# Nanobody variants against universal stress protein F

Target, universal stress protein F from Alphaproteobacteria: MYKKILVPMALDHGISPHTLEIAKALSAEGAEIVALHVYEMPQGSVSAYLDKDVVAEGFRAARTLLREKVSGLEGVQAEIVKGHTARTVIDFATQNKFDCIVIGSHEPGVSDYFLGSTASRVVRHAPCAVHVHRGL

Starting nanobody (numbered sequentially, not by an antibody scheme): QVQLVESGGGLVQPGGRLRLSCAASGFKFTRFEMQWYRQSPGTERELVAAIYGFSGATDYGDSVKGRFTISRDNAKTTVYLEMNSLKPEDTATYYCSAFNGGKEYWGRGTQVTVSS

Backbone model:
């Protein structure tokens, strides 16, 4: 039974509702479950040329979508952090002493054959247990 | 048992400052995103500012960005809104809210009036 579970959430695809259900099933009594979206900024020096209002609108849209995705899921805390997805997930788990990461596949057909790059990197580098939900 | 109690509203002249507070009780404060919303008669309620409990990341409405600052004190279970360079269009009832997955709580609101 884990006390602090991180559930990375992509917002551009349907995430399986099962990852949050799995997180609850793996959780100890009174455990923290955090649904984390990593908001990816444009890479490199391109971000220096972007209008700050465009970036702020993108973040606000991500906040709205994440709120919708966790709505109705009791005890699930939503969080957003800016960064590179896999690295940020690993760093967030390390810095905040998470004891489990629950991740799923991004694409149903692809998940039967290939883990996404985020899931692959998290499995290889996580500071804690990783539960990978494949399919269903 | 859950309470969100806003305070610090009032009448202020344009260009003035106010600090709103929202004292929270009856829930695990650090597990909630906290927000300020506002509504004027005849308008839709709009997001003013939001702050996440874990990351501390913030978001602001376009009309207040650069003038208002949201912060939270997890030890005091209180969220704040620092309001600077106030304008007549900032006149509204300001509501504190808390959001966690399946839970959403609202305060009763505090009136802010900016008039010349």

All structures and binding outcomes were computed, and none was measured.

## Y52->F

Y52->F left predicted binding about unchanged. In the binder's CDR2, Y52 lay against target strand residues A78, E79 and I80. Phenylalanine kept these contacts and also reached the target's helical F59 and R63, suggesting that the hydroxyl was dispensable. The starting design remained the baseline.

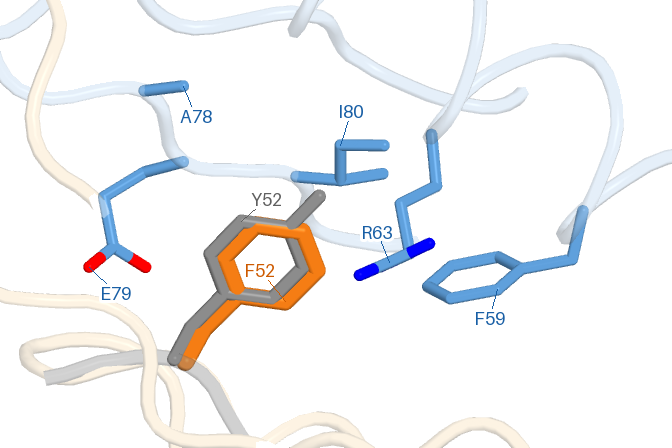
Y52->F beside target F59, R63 and A78 to I80, with the old side chain gray, the new one orange and target residues blue. Throughout, dashed lines are the polar contacts of just the one model drawn; some don't hold up in repeat predictions, and the text doesn't count them.

## G53->D

As a variant of the baseline, G53->D was predicted to bind about equally well. Both glycine and aspartate at this CDR2 position hydrogen-bonded to target E79 through the backbone, an interaction that needs no particular side chain. The mutation was not retained.

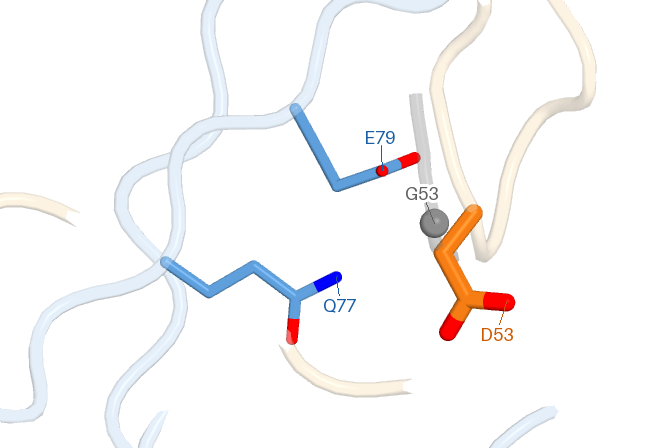
G53->D near target Q77 and E79.

## Y52->E + S55->A

The Y52->E + S55->A form was predicted to grip the target far less tightly and could not be placed reliably. In CDR2, S55 had hydrogen-bonded to target E79 and the backbone of I80. Alanine removed its hydroxyl, while glutamate replaced the packed ring at 52 with a negative charge near target E79. Either could have been responsible, and both were discarded.

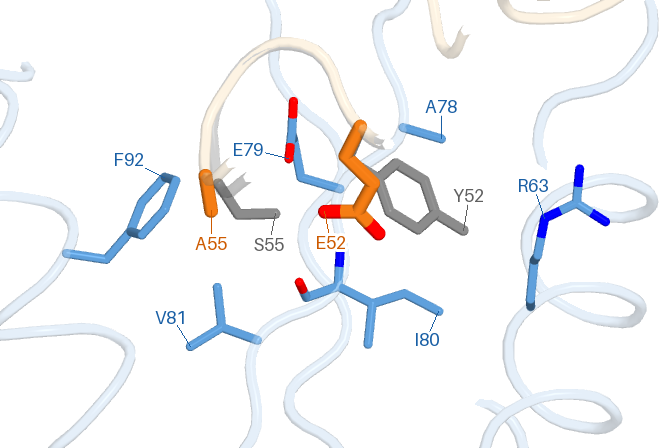
Y52->E + S55->A overlaid on the earlier pose, near target R63, A78 to V81 and F92.

## G53->N

G53->N strengthened predicted binding and became the baseline. Asparagine kept the backbone hydrogen bond to target E79. Elsewhere, binder R31 replaced binder F54 in packing against target Q77, and binder G102 lost a backbone bond to target L73. These shifts did not clearly explain the gain, although a neutral amide may suit the vicinity of E79 better than aspartate.

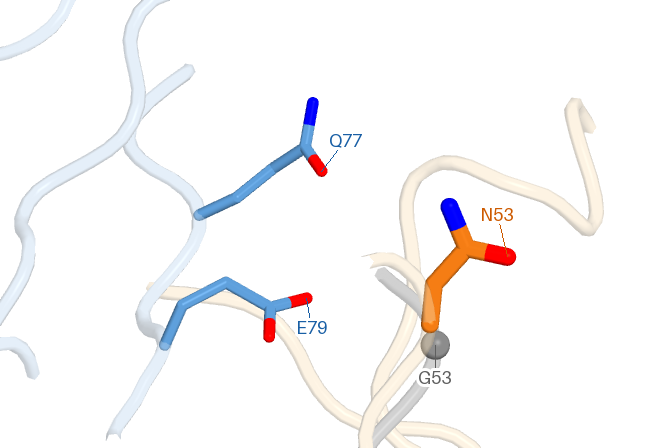
G53->N near target Q77 and E79.

## T58->I + F99->L + G101->T

The predicted effect of T58->I + F99->L + G101->T was a large loss of binding, with no dependable pose. Binder T58 in CDR2 had only grazed target F59. In CDR3, F99 had rested on the target's helical R67 and V70, and G101 had formed backbone bonds with target G72 and V76. Losing the ring or crowding that backbone pairing was a plausible cause, but neither was isolated. The baseline stood.

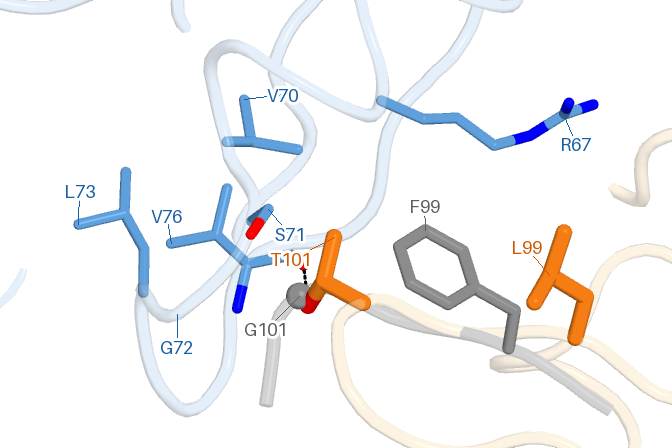
G101->T and F99->L beside target R67, V70 to L73 and V76.

## F54->E + F99->Y

Next to the baseline, F54->E + F99->Y was predicted to bind far worse, and its placement was uncertain. F54 in CDR2 had covered target K4, V34, E79, F92 and N96, so glutamate would bring charge to a partly hydrophobic patch beside another acid. Tyrosine added a hydroxyl to the ring facing target R67 and V70. The contributions could not be separated, and the pair was dropped.

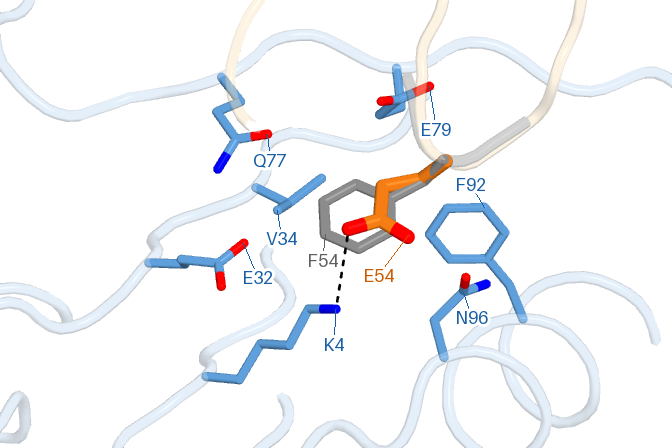
F54->E among target K4, V34, E79, F92 and N96.

## R31->N

R31->N sharply lowered predicted binding and was not kept. In CDR1, R31 had hydrogen-bonded to the backbone of target G30 and packed against E32 and Q77. Asparagine made only a hydrogen bond to Q77. Other contacts shifted too, including loss of the bond from binder S55 to target I80. The shorter, neutral side chain probably lacked the reach and the charge suited to acidic E32.

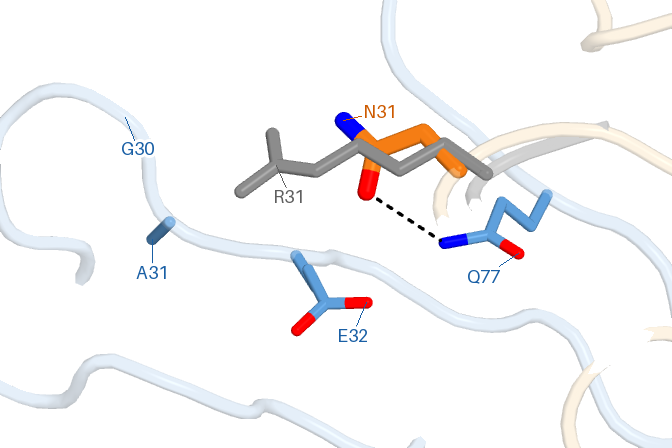
R31->N near target G30, A31, E32 and Q77.

## R31->F

R31->F was also predicted to be a much weaker binder than the baseline, which stayed in place. Phenylalanine packed on target E32 but lost the G30 hydrogen bond and the Q77 contact. Together with the asparagine result, this suggested that the site favored arginine's length, charge and hydrogen bonding over bulk alone.

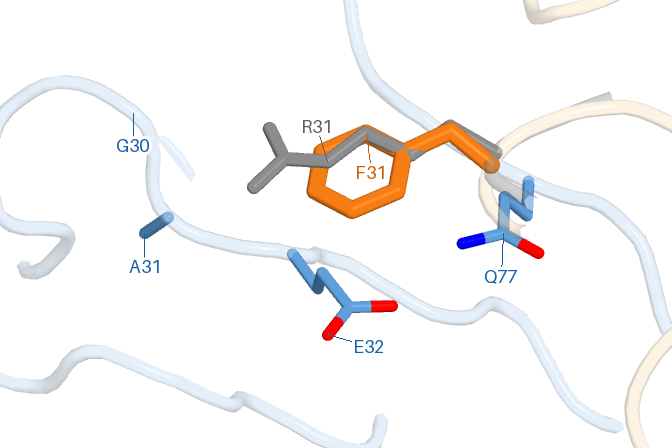
R31->F near target G30, A31, E32 and Q77.

## F99->D

The F99->D form had a far weaker predicted grip and no reliable pose, so it was set aside. Aspartate could in principle pair with target R67, but it removed the ring that had covered R67 and V70. This single mutation suggested that packing on the helix mattered more here than a complementary charge.

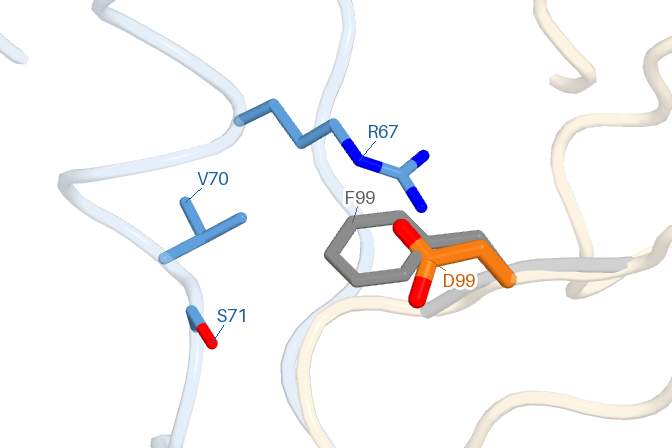
F99->D overlaid on the earlier pose, beside target R67, V70 and S71.

## T30->I + G101->F

T30->I + G101->F rendered predicted binding much weaker and left the complex poorly defined. Binder T30 in CDR1 had made only marginal contact with target Q77, whereas G101 had paired with the target backbone at G72 and V76. A bulky ring may have obstructed that approach, though isoleucine could also have contributed. Neither was carried forward.

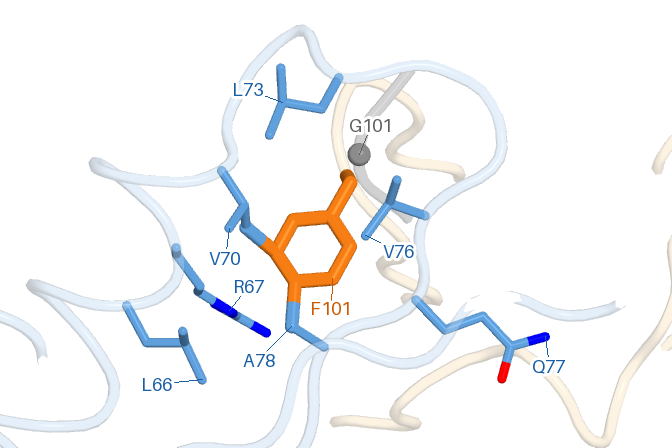
G101->F among target L66, R67, V70, L73 and V76 to A78.

## G101->N + G102->A + E104->K

G101->N + G102->A + E104->K greatly weakened predicted binding, with no convincing pose. Both CDR3 glycines gained side chains, although G102 had only brushed target L73 and E74. Binder E104 had formed a salt bridge with target R67, which lysine would be expected to repel. Crowding, altered loop shape or charge reversal could each account for the loss. The baseline was unchanged.

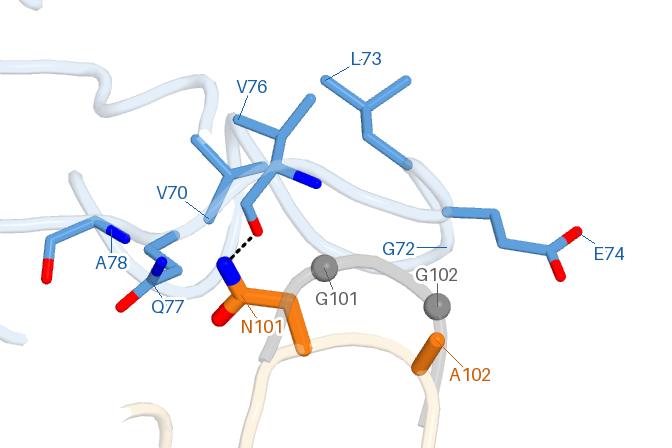
G101->N and G102->A near target V70, G72 to E74 and V76 to A78.

## T58->F + G102->R

Compared with the baseline, T58->F + G102->R was predicted to bind far worse and lacked a credible placement. Both binder positions had been peripheral, T58 near target F59 and G102 near L73 and E74, so lost contacts did not explain the result. The larger residues may have distorted their loops. The variant was discarded.

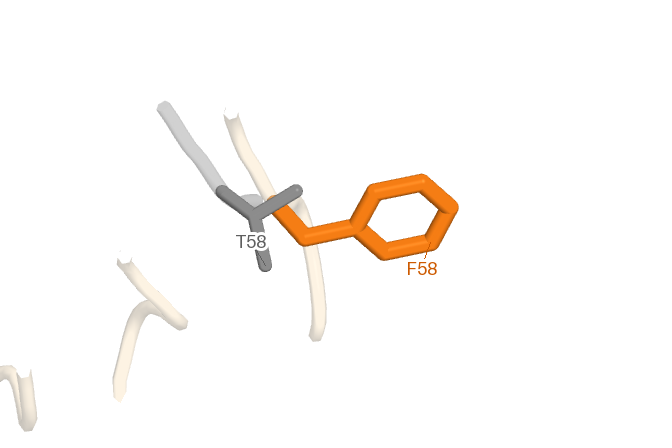
T58->F, with no target residue close enough to be drawn.

## G102->N

G102->N lowered predicted binding and was not adopted. Asparagine packed against target G72, L73 and E74, where glycine had made little contact, but neighboring binder G101 lost its backbone bond to target V76. The added packing apparently came at the expense of a loop shape that glycine permitted.

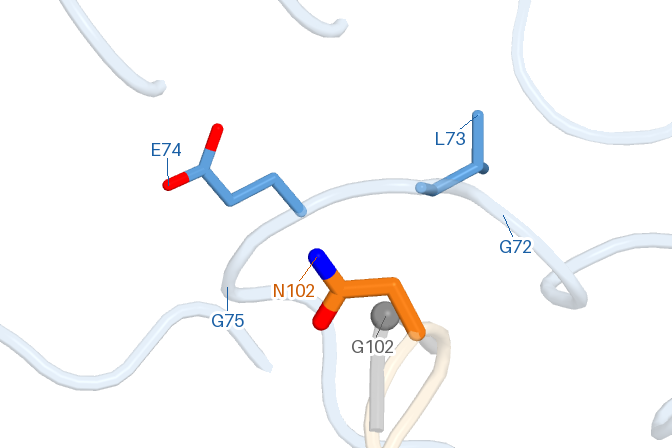
G102->N beside target G72, L73, E74 and G75.

## Y52->F + F54->I

Y52->F + F54->I was predicted to be a stronger binder and became the baseline. Binder F52 added target L66 to the contacts tyrosine had made with R63 and A78 to I80. Binder I54 lost target K4 but retained V34, E79, F92, N96 and the backbone bond to E79. Binder K103 gained a salt bridge with target E74. Y52->F alone had been neutral in the starting design, hinting that isoleucine or the combination fitted better, but F54->I was not tested separately.

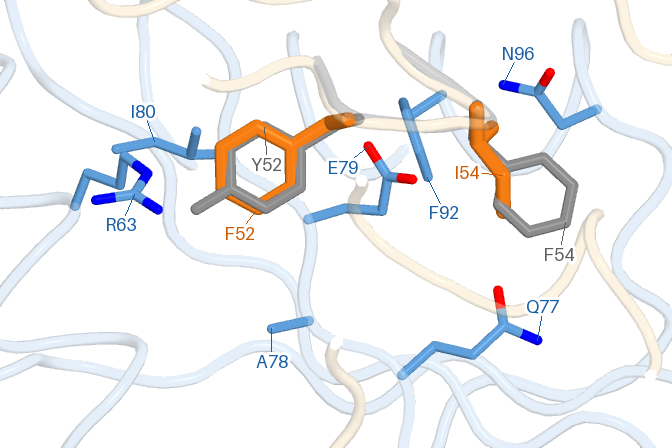
Y52->F + F54->I among target R63, Q77 to I80, F92 and N96.

## N53->A + D59->S + N100->Q

The N53->A + D59->S + N100->Q form was predicted to grip more tightly, and all three mutations entered the baseline. In CDR2, A53 kept the backbone bond to target E79, while S59 largely gave up aspartate's packing on target R60 and R63. In CDR3, Q100 packed on target G75, whereas asparagine had only skimmed V76 and Q77.

The rest of CDR3 shifted as well. F99 exchanged target V70 for S71, G101 traded backbone bonds to target G72 and L73 for a bond to G75, and G102 bonded to the S71 backbone. This rearrangement may have underlain the gain, but no single mutation could be credited.

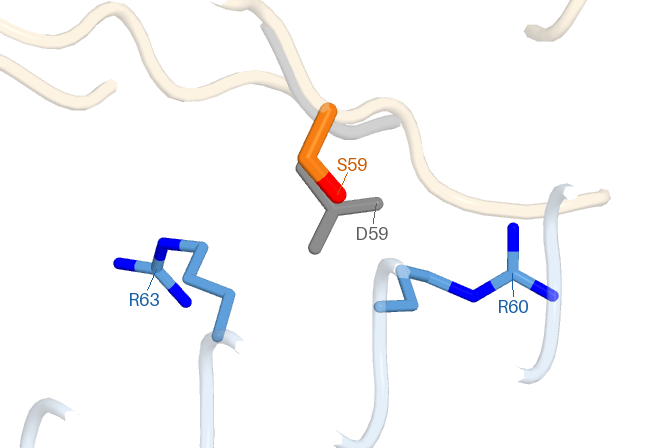
D59->S beside target R60 and R63.

## F52->N + G102->R

F52->N + G102->R made predicted binding far weaker, with no trustworthy pose, and was dropped. Asparagine removed the ring spanning target R63, L66 and A78 to I80. Arginine replaced a glycine whose backbone had bonded to target S71. Lost packing and a disturbed CDR3 were both plausible causes.

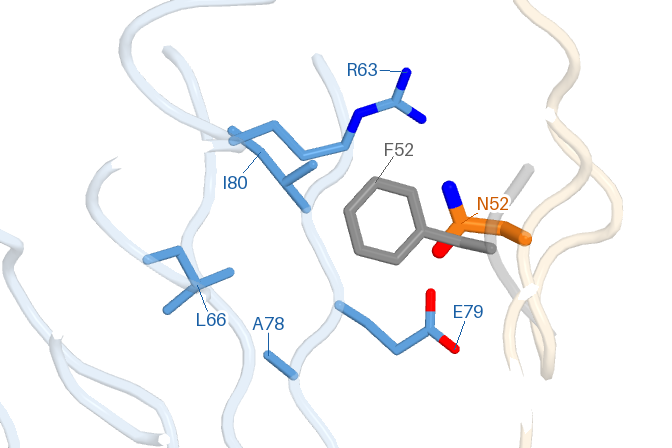
F52->N among target R63, L66 and A78 to I80.

## Final design and target preferences

The best design differed from the start by Y52->F + G53->A + F54->I + D59->S + N100->Q. It was predicted to bind far better, with a confidently modelled interface.

Final sequence: QVQLVESGGGLVQPGGRLRLSCAASGFKFTRFEMQWYRQSPGTERELVAAIFAISGATSYGDSVKGRFTISRDNAKTTVYLEMNSLKPEDTATYYCSAFQGGKEYWGRGTQVTVSS

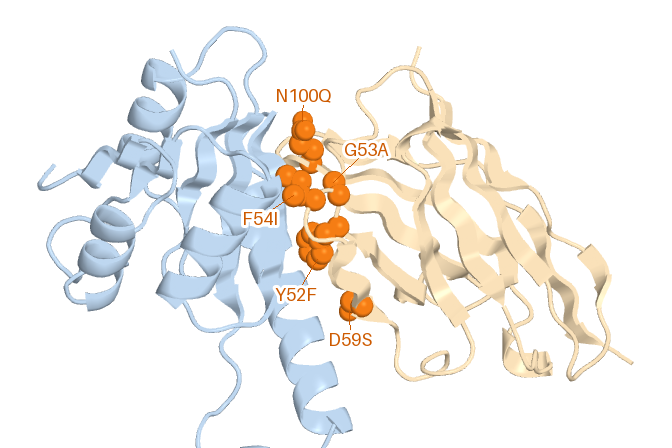
The final complex, with the target pale blue, the binder pale orange and side chains that differ from the start as orange spheres.

The predictions favored a CDR2 that hydrogen-bonded along the target strand at E79 and I80, using the backbone of binder residues 53 to 55 and serine at 55. The best designs placed an aromatic ring at 52, between that strand and target R63 and L66, and a hydrophobic residue at 54, against target V34 and F92. Position 53 tolerated several small residues.

Elsewhere, the models favored binder R31 near target G30 and E32, F99 against target R67, and glycines at 101 and 102 for close backbone pairing. Binder E33, D62 and E104 formed salt bridges with target R63, R60 and R67, respectively, although none was tested alone.

The clearest changes to avoid were replacing R31, putting an acid at 99 and enlarging G102. Polar or charged residues at 52 and 54, and side chains at 101, were also disfavored, but only in combined variants.